# Mutating a minibinder against a SprT-like protein

The target is a SprT-like domain-containing protein from Chloroflexota.

Target sequence: MQLAFKFPKNSEPTAIESNVIEFSIPDSIYSIIEETINSNHYQILFPDIKISKSMKKTLGSYNYKNNQITLSFNLILFGKREEIESVVLHELAHAFTFSEYGPFTPSHGKEFRQICKGLNILPRSYVDVKIHKWKKKFMYLVICKNCYKNIIKKSKLNHLFCECGKEIFPDKWETVVYSENFNEFDSGLWIRL

Starting binder sequence: MLSRAERRRLRRLLEYFAFFFAQYASRWQEAEARGDEDAAATYRRYLIEIAKQMIELIRKLRR

The two are predicted to dock like this:
């Protein structure tokens, strides 16, 4: 009976994390867009921002029919700040092109390139993104019902002990992902999916 | 149902399409007047596509 109250080797906590947040579109995305709009004389509707979990090779898109920028979920989670900003500015350049020149202007034509020049970006922002170097770290979260601490494990265990001593039989593990650059925190964050 | 913010956004987008409809209609009339059949056909096509988008936006706003 005493061995049942000692932490079995597969139930030892490897990390108890307080840095777990719900996913939301980072404020920095809206800041980049707002600052870019405010520093230019183009009159533009602030675009609707969507995140797509299904985008794999395409990191962003702009749809003029609903003035919407769509960004890759993987870009937001795993991209470096410079990569994210590059993609956001590229899609915003499409929004400026639509606003200034209309919906049938070629998407990568001279008008778009002129706007990219004014924004000091390359018209091929995809070239600078290094998807193959992204470090993707997924783990599993359960919350202790006694002390409410976050418990993060590499696998979904049927039984474990919290640091507080509480015996836990998890009903459901939540998947979390580590992001170094999310919301510009120094140590990174675990994001609930 | 659309939020108030989303309805306002779609109304402003509808205004954008209406503005460009007028611009392309003017270009279509100029192309017709100078006998530029290729440009006239192009701008007529653009007007049809803008009208379709405006109709879709109106439908969304009525819900």

Every structure and outcome here is a computed prediction, with no laboratory measurement behind it.

## Trial 1: F20S

F20, on the binder's first helix, rests against target Y101, G102 and P103. With serine in its place, predicted affinity falls sharply, and no reliable binding pose emerges. A small polar side chain probably cannot cover this target loop as the ring does. The starting design remains the running best.

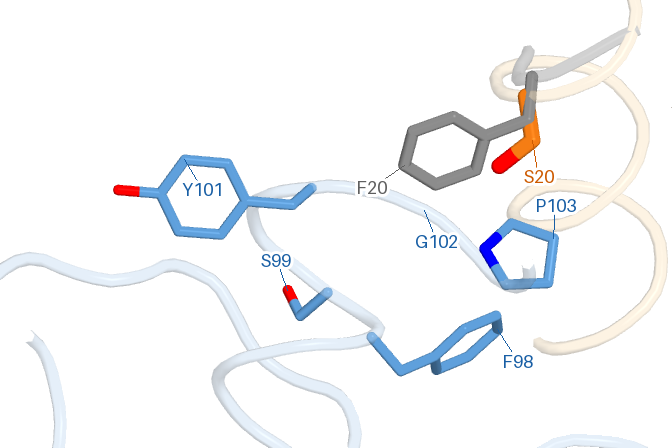
F20S overlaid on the earlier pose, with the old side chain gray, the new one orange, and target residues including Y101, G102 and P103 blue. These views use one predicted model apiece and draw its polar contacts as dashes; a bond that most other predictions lack is treated as absent in the text.

## Trial 2: Y24M

One helical turn along, methionine replaces binder Y24, which touches target F104. The variant is a much poorer predicted binder and is set aside. Its placement on the target is uncertain. Since methionine is hydrophobic but flexible, the loss suggests that a broad, rigid ring matters here.

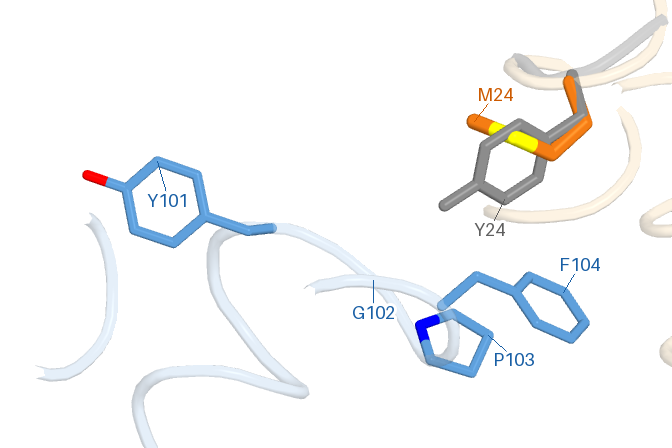
Y24M overlaid on the earlier pose, beside target Y101 through F104.

## Trial 3: Q53L

Q53, on the binder's second helix, lies against target K65. Changing it to leucine is expected to help, and Q53L joins the running best. L53 keeps the same partner. Lysine has a hydrocarbon stretch beneath its charged tip, which may suit leucine better than a polar amide.

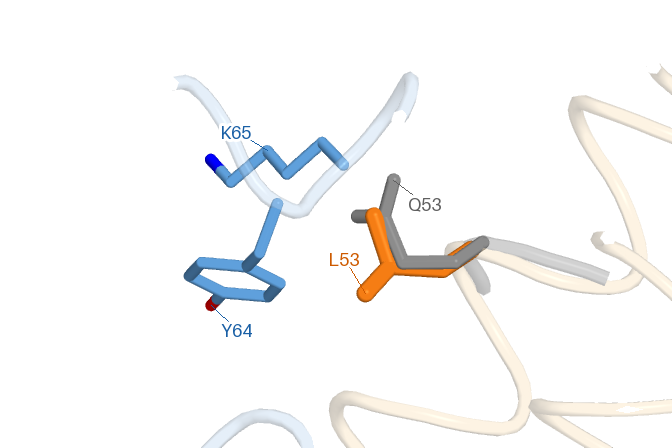
Q53L with target Y64 and K65.

## Trial 4: R9L, L13V and F17Y

These mutations all lie on the first helix. Binder R9 touches target D48 and hydrogen-bonds to the backbone of target N66. Binder L13 meets target L45, N66 and F98, while binder F17 meets target Y64, K65, F98 and P103.

The combination is far inferior by the score and is dropped. There is no dependable pose to inspect. A lost hydrogen bond, valine's shorter reach or a buried tyrosine hydroxyl could each contribute, but their effects cannot be separated.

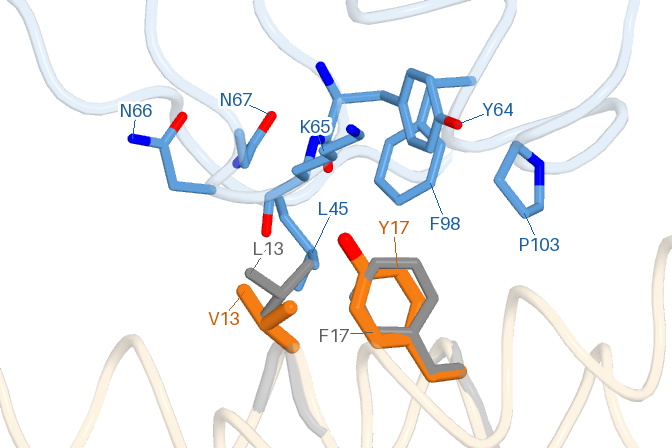
L13V and F17Y overlaid on the earlier pose, near target L45, Y64, N66 and F98.

## Trial 5: Y46W

Binder Y46, a second-helix residue touching target F104, becomes tryptophan. Predicted affinity is essentially unchanged, so the running best keeps tyrosine.

W46 spans target Y101 through F104, and the pose shifts. Binder Y16, F19 and F20 gain contacts with target N67, Q43 and F98, respectively, while binder R9 and R12 lose theirs with target D48, N66 and L45. The gains and losses may cancel.

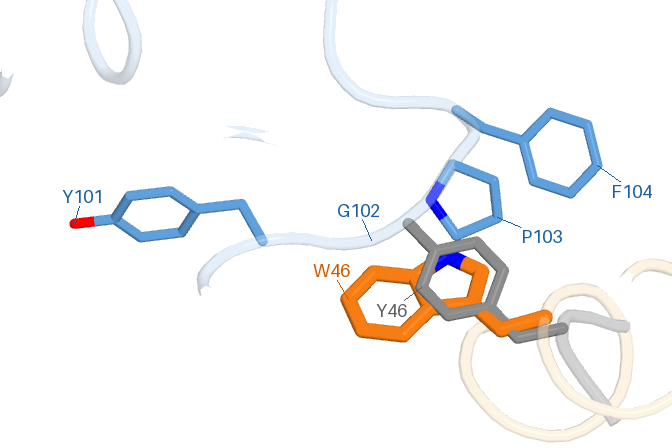
Y46W near target Y101 through F104, with the old binder overlaid on the new pose.

## Trial 6: L13M, Y16E and L53F

On the first helix, binder L13 touches target L45, N66 and F98, and binder Y16 touches target L45, F98 and S99. On the second, L53 meets target K65. With all three mutated, the design is expected to be a much weaker binder and is discarded.

It cannot be placed with confidence. A charged glutamate beside nonpolar target residues is a plausible cause, although either accompanying mutation could also be responsible.

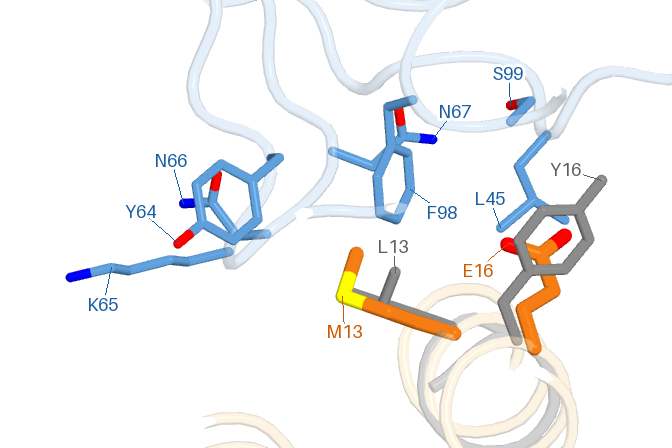
L13M and Y16E overlaid on the earlier pose, near target L45, N66, F98 and S99.

## Trial 7: F20D

Aspartate replaces binder F20 against target Y101, G102 and P103. Predicted affinity drops steeply, and F20 stays. As with serine, no trustworthy pose results. Both mutations remove nonpolar bulk, and aspartate may add the cost of stripping water from a charge.

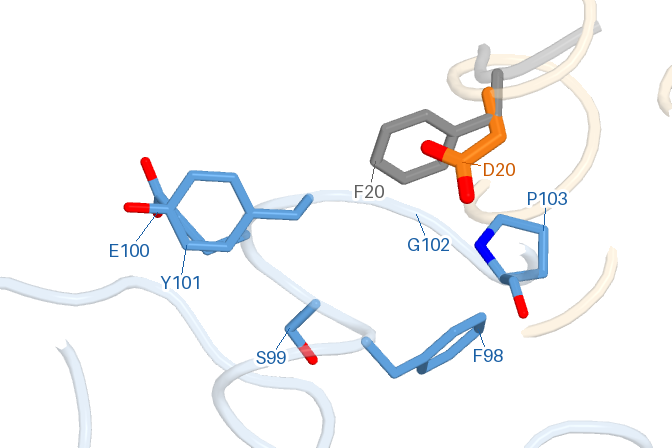
F20D overlaid on the earlier pose, beside target F98 through P103.

## Trial 8: Y24W

Binder Y24, which touches target P103 and F104 in the running best, becomes tryptophan. This design is far superior by the score and becomes the running best.

W24 lies against target F98, G102 and P103 in a shifted pose. Binder Y16 picks up target I44 and N67, and binder F19 reaches target Q43. Meanwhile, binder R9 loses its hydrogen bond to target N66, and binder R12 and L13 release target L45 and F98, respectively. Taken with Y24M, this suggests that a large, flat ring fits this patch, though the repositioning may supply part of the gain.

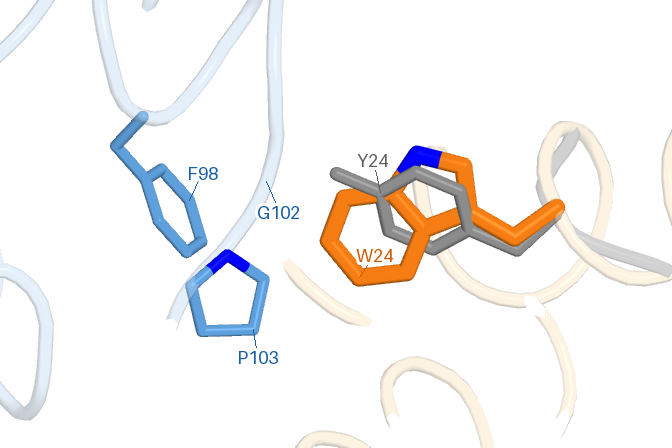
Y24W with target F98, G102 and P103, the old binder overlaid on the new pose.

## Trial 9: F20L, Q23K and Y46W

Binder F20 now sits against target F98 and S99, and its first-helix neighbor Q23 only grazes that serine. Binder Y46 covers target Y101 through F104 and hydrogen-bonds to the Y101 backbone. Predicted affinity rises with the three mutations, and all are carried forward.

L20 and W46 cover the same residues as their predecessors, though the tyrosine's hydrogen bond is gone. K23 hydrogen-bonds to both the side chain and backbone of target S99. Binder W24 also gains contact with that serine, including a bond to its backbone, and binder R27 bonds to the backbone of target E100. Leucine apparently preserves the nonpolar bulk that serine and aspartate lack. The added hydrogen bonds may explain the gain, but no single mutation can be credited.

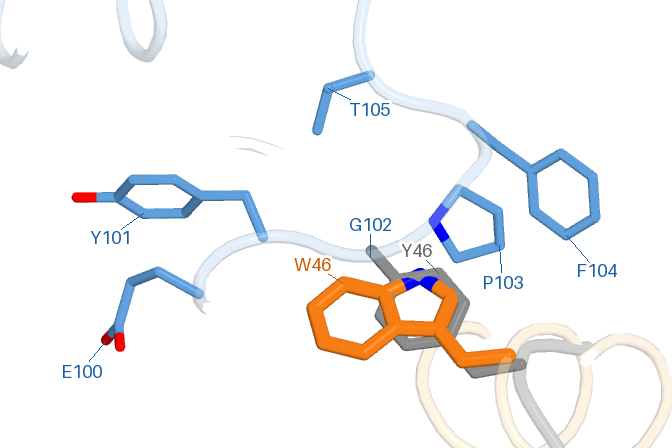
Y46W with target E100 through T105.

## Trial 10: L20P

Binder L20, against target F98 and S99, becomes proline. The mutation is expected to hurt badly and is not kept. P20 hardly reaches either residue. Binder Y16 leaves target I44 and hydrogen-bonds to target Y62 and Y64, while binder E49 and L53 lose interactions with target Y64. Proline lacks the backbone NH needed within a helix, so it probably distorts the scaffold as well as reducing contact.

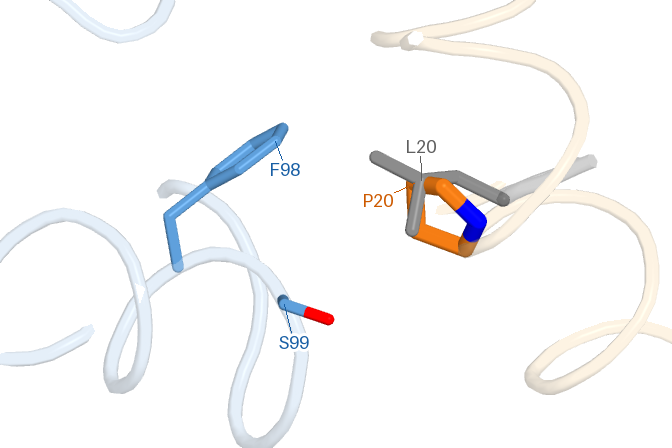
L20P with target F98 and S99.

## Trial 11: R12P, F19Y and I50V

On the binder's first helix, R12 brushes target L45 and F19 rests on target Q43. On the second, I50 skims target F98. Mutating all three leaves predicted affinity about level, and the running best stands.

P12 settles against target L45, Y19 retains target Q43, and V50 has no lasting partner. Proline may be tolerated here because position 12 lies nearer the edge of the interface than position 20.

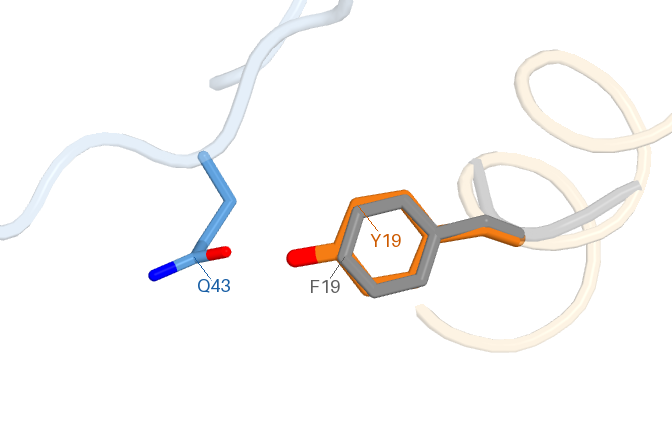
F19Y with target Q43.

## Trial 12: K23S

Serine replaces binder K23, which hydrogen-bonds to target S99. The two designs are comparable by the score, and lysine stays. S23 makes no persistent target contact, so the lysine's bonds appear dispensable, perhaps because water can substitute for them. This argues against those bonds driving the gain in trial 9.

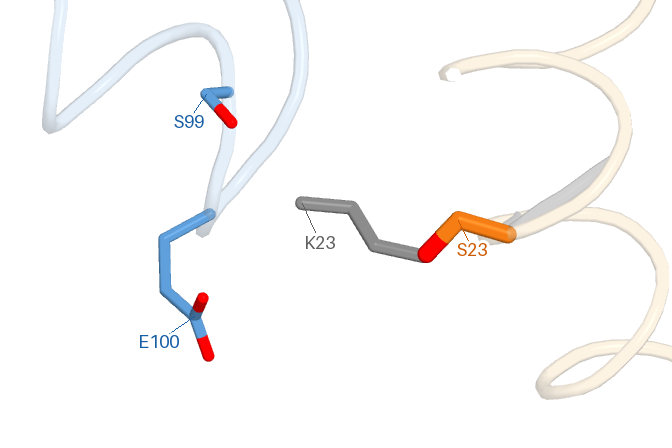
K23S with target S99 and E100.

## Trial 13: R9D

This mutation reverses the charge of binder R9, now only in glancing contact with target D48 and N66. It is expected neither to help nor to hurt appreciably, and is not adopted. D9 has no stable target partner and probably sits too far from the target's D48 for repulsion to matter.

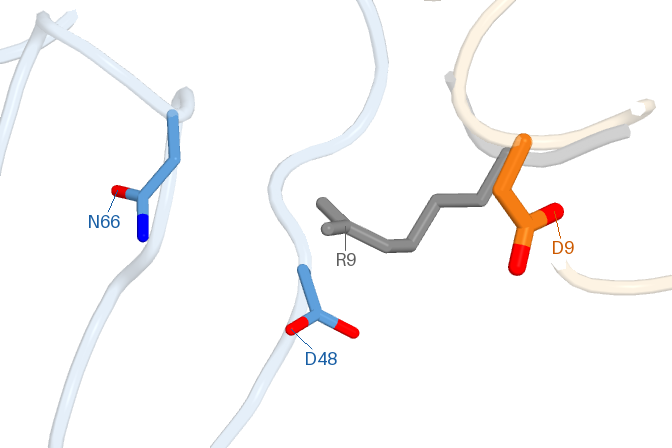
R9D with target D48 and N66.

## Trial 14: R45F

Binder R45, on the second helix, leans on target F104. Phenylalanine there gives an equivalent predicted binder, so the running best is unchanged. F45 touches the same target ring, suggesting that arginine's long side chain already provides adequate cover.

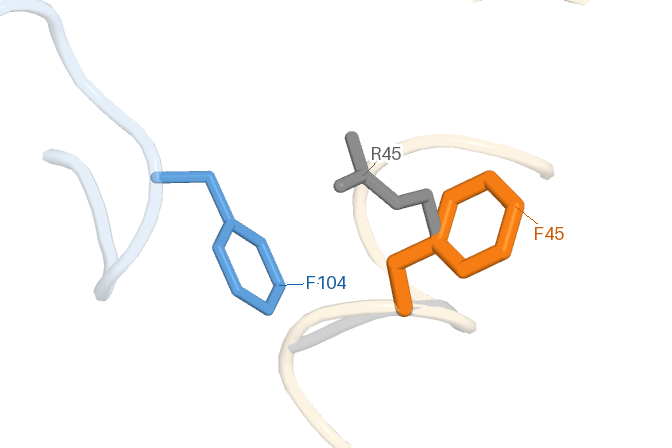
R45F with target F104.

## Trial 15: Y16T

Threonine replaces binder Y16, which lies across target I44, L45 and N67. The variant is expected to be a weaker binder, and tyrosine is retained. T16 keeps target L45 and N67 but loses I44. New contacts elsewhere, including a salt bridge from binder K23 to target E100, do not compensate. Threonine is probably too short for this patch, and its branched shape is less favorable in a helix.

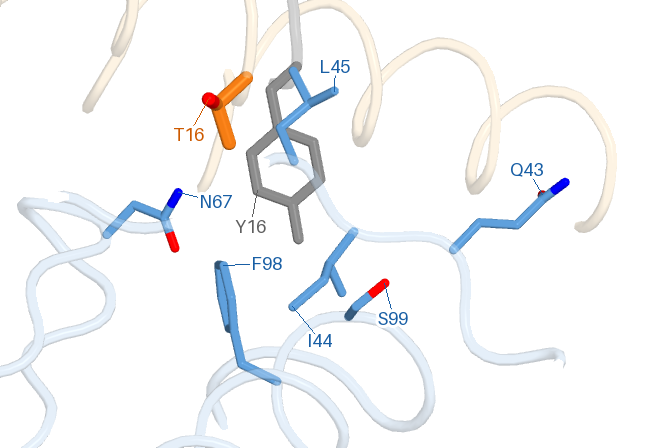
Y16T with target residues including I44, L45 and N67.

## The resulting design and what the target wants

The overall best comes from trial 9 and carries F20L, Q23K, Y24W, Y46W and Q53L. It is a far better predicted binder than the start, with a confidently modelled interface.

Final binder sequence: MLSRAERRRLRRLLEYFAFLFAKWASRWQEAEARGDEDAAATYRRWLIEIAKLMIELIRKLRR

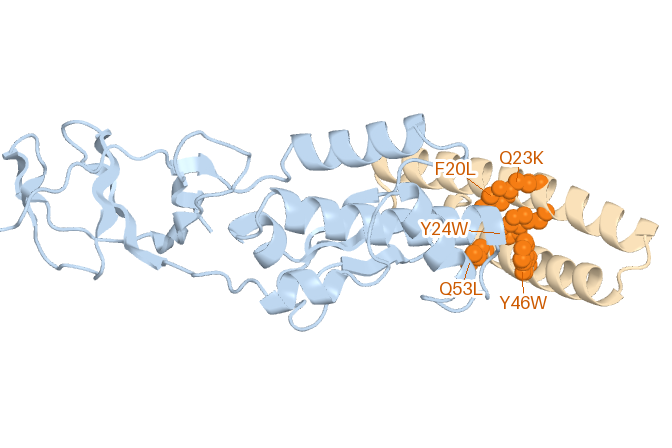
The whole final complex, with the target pale blue, the binder pale orange and the side chains that differ from the start as orange spheres.

The predictions favor aromatic and nonpolar coverage of target F98 through F104. The clearest preference is tryptophan at binder position 24, supported by phenylalanine or leucine at 20. Binder position 46 covers the same loop with either tyrosine or tryptophan. On neighboring patches, the predictions favor tyrosine at binder position 16, against target I44, L45 and N67, and leucine at 53, against target Y64 and K65.

In the final pose, binder positions 9, 23 and 45 tolerate the substitutions tried, even when hydrogen bonds disappear. The predictions advise against small polar residues or proline at 20, and against giving up the aromatic ring at 16 or 24.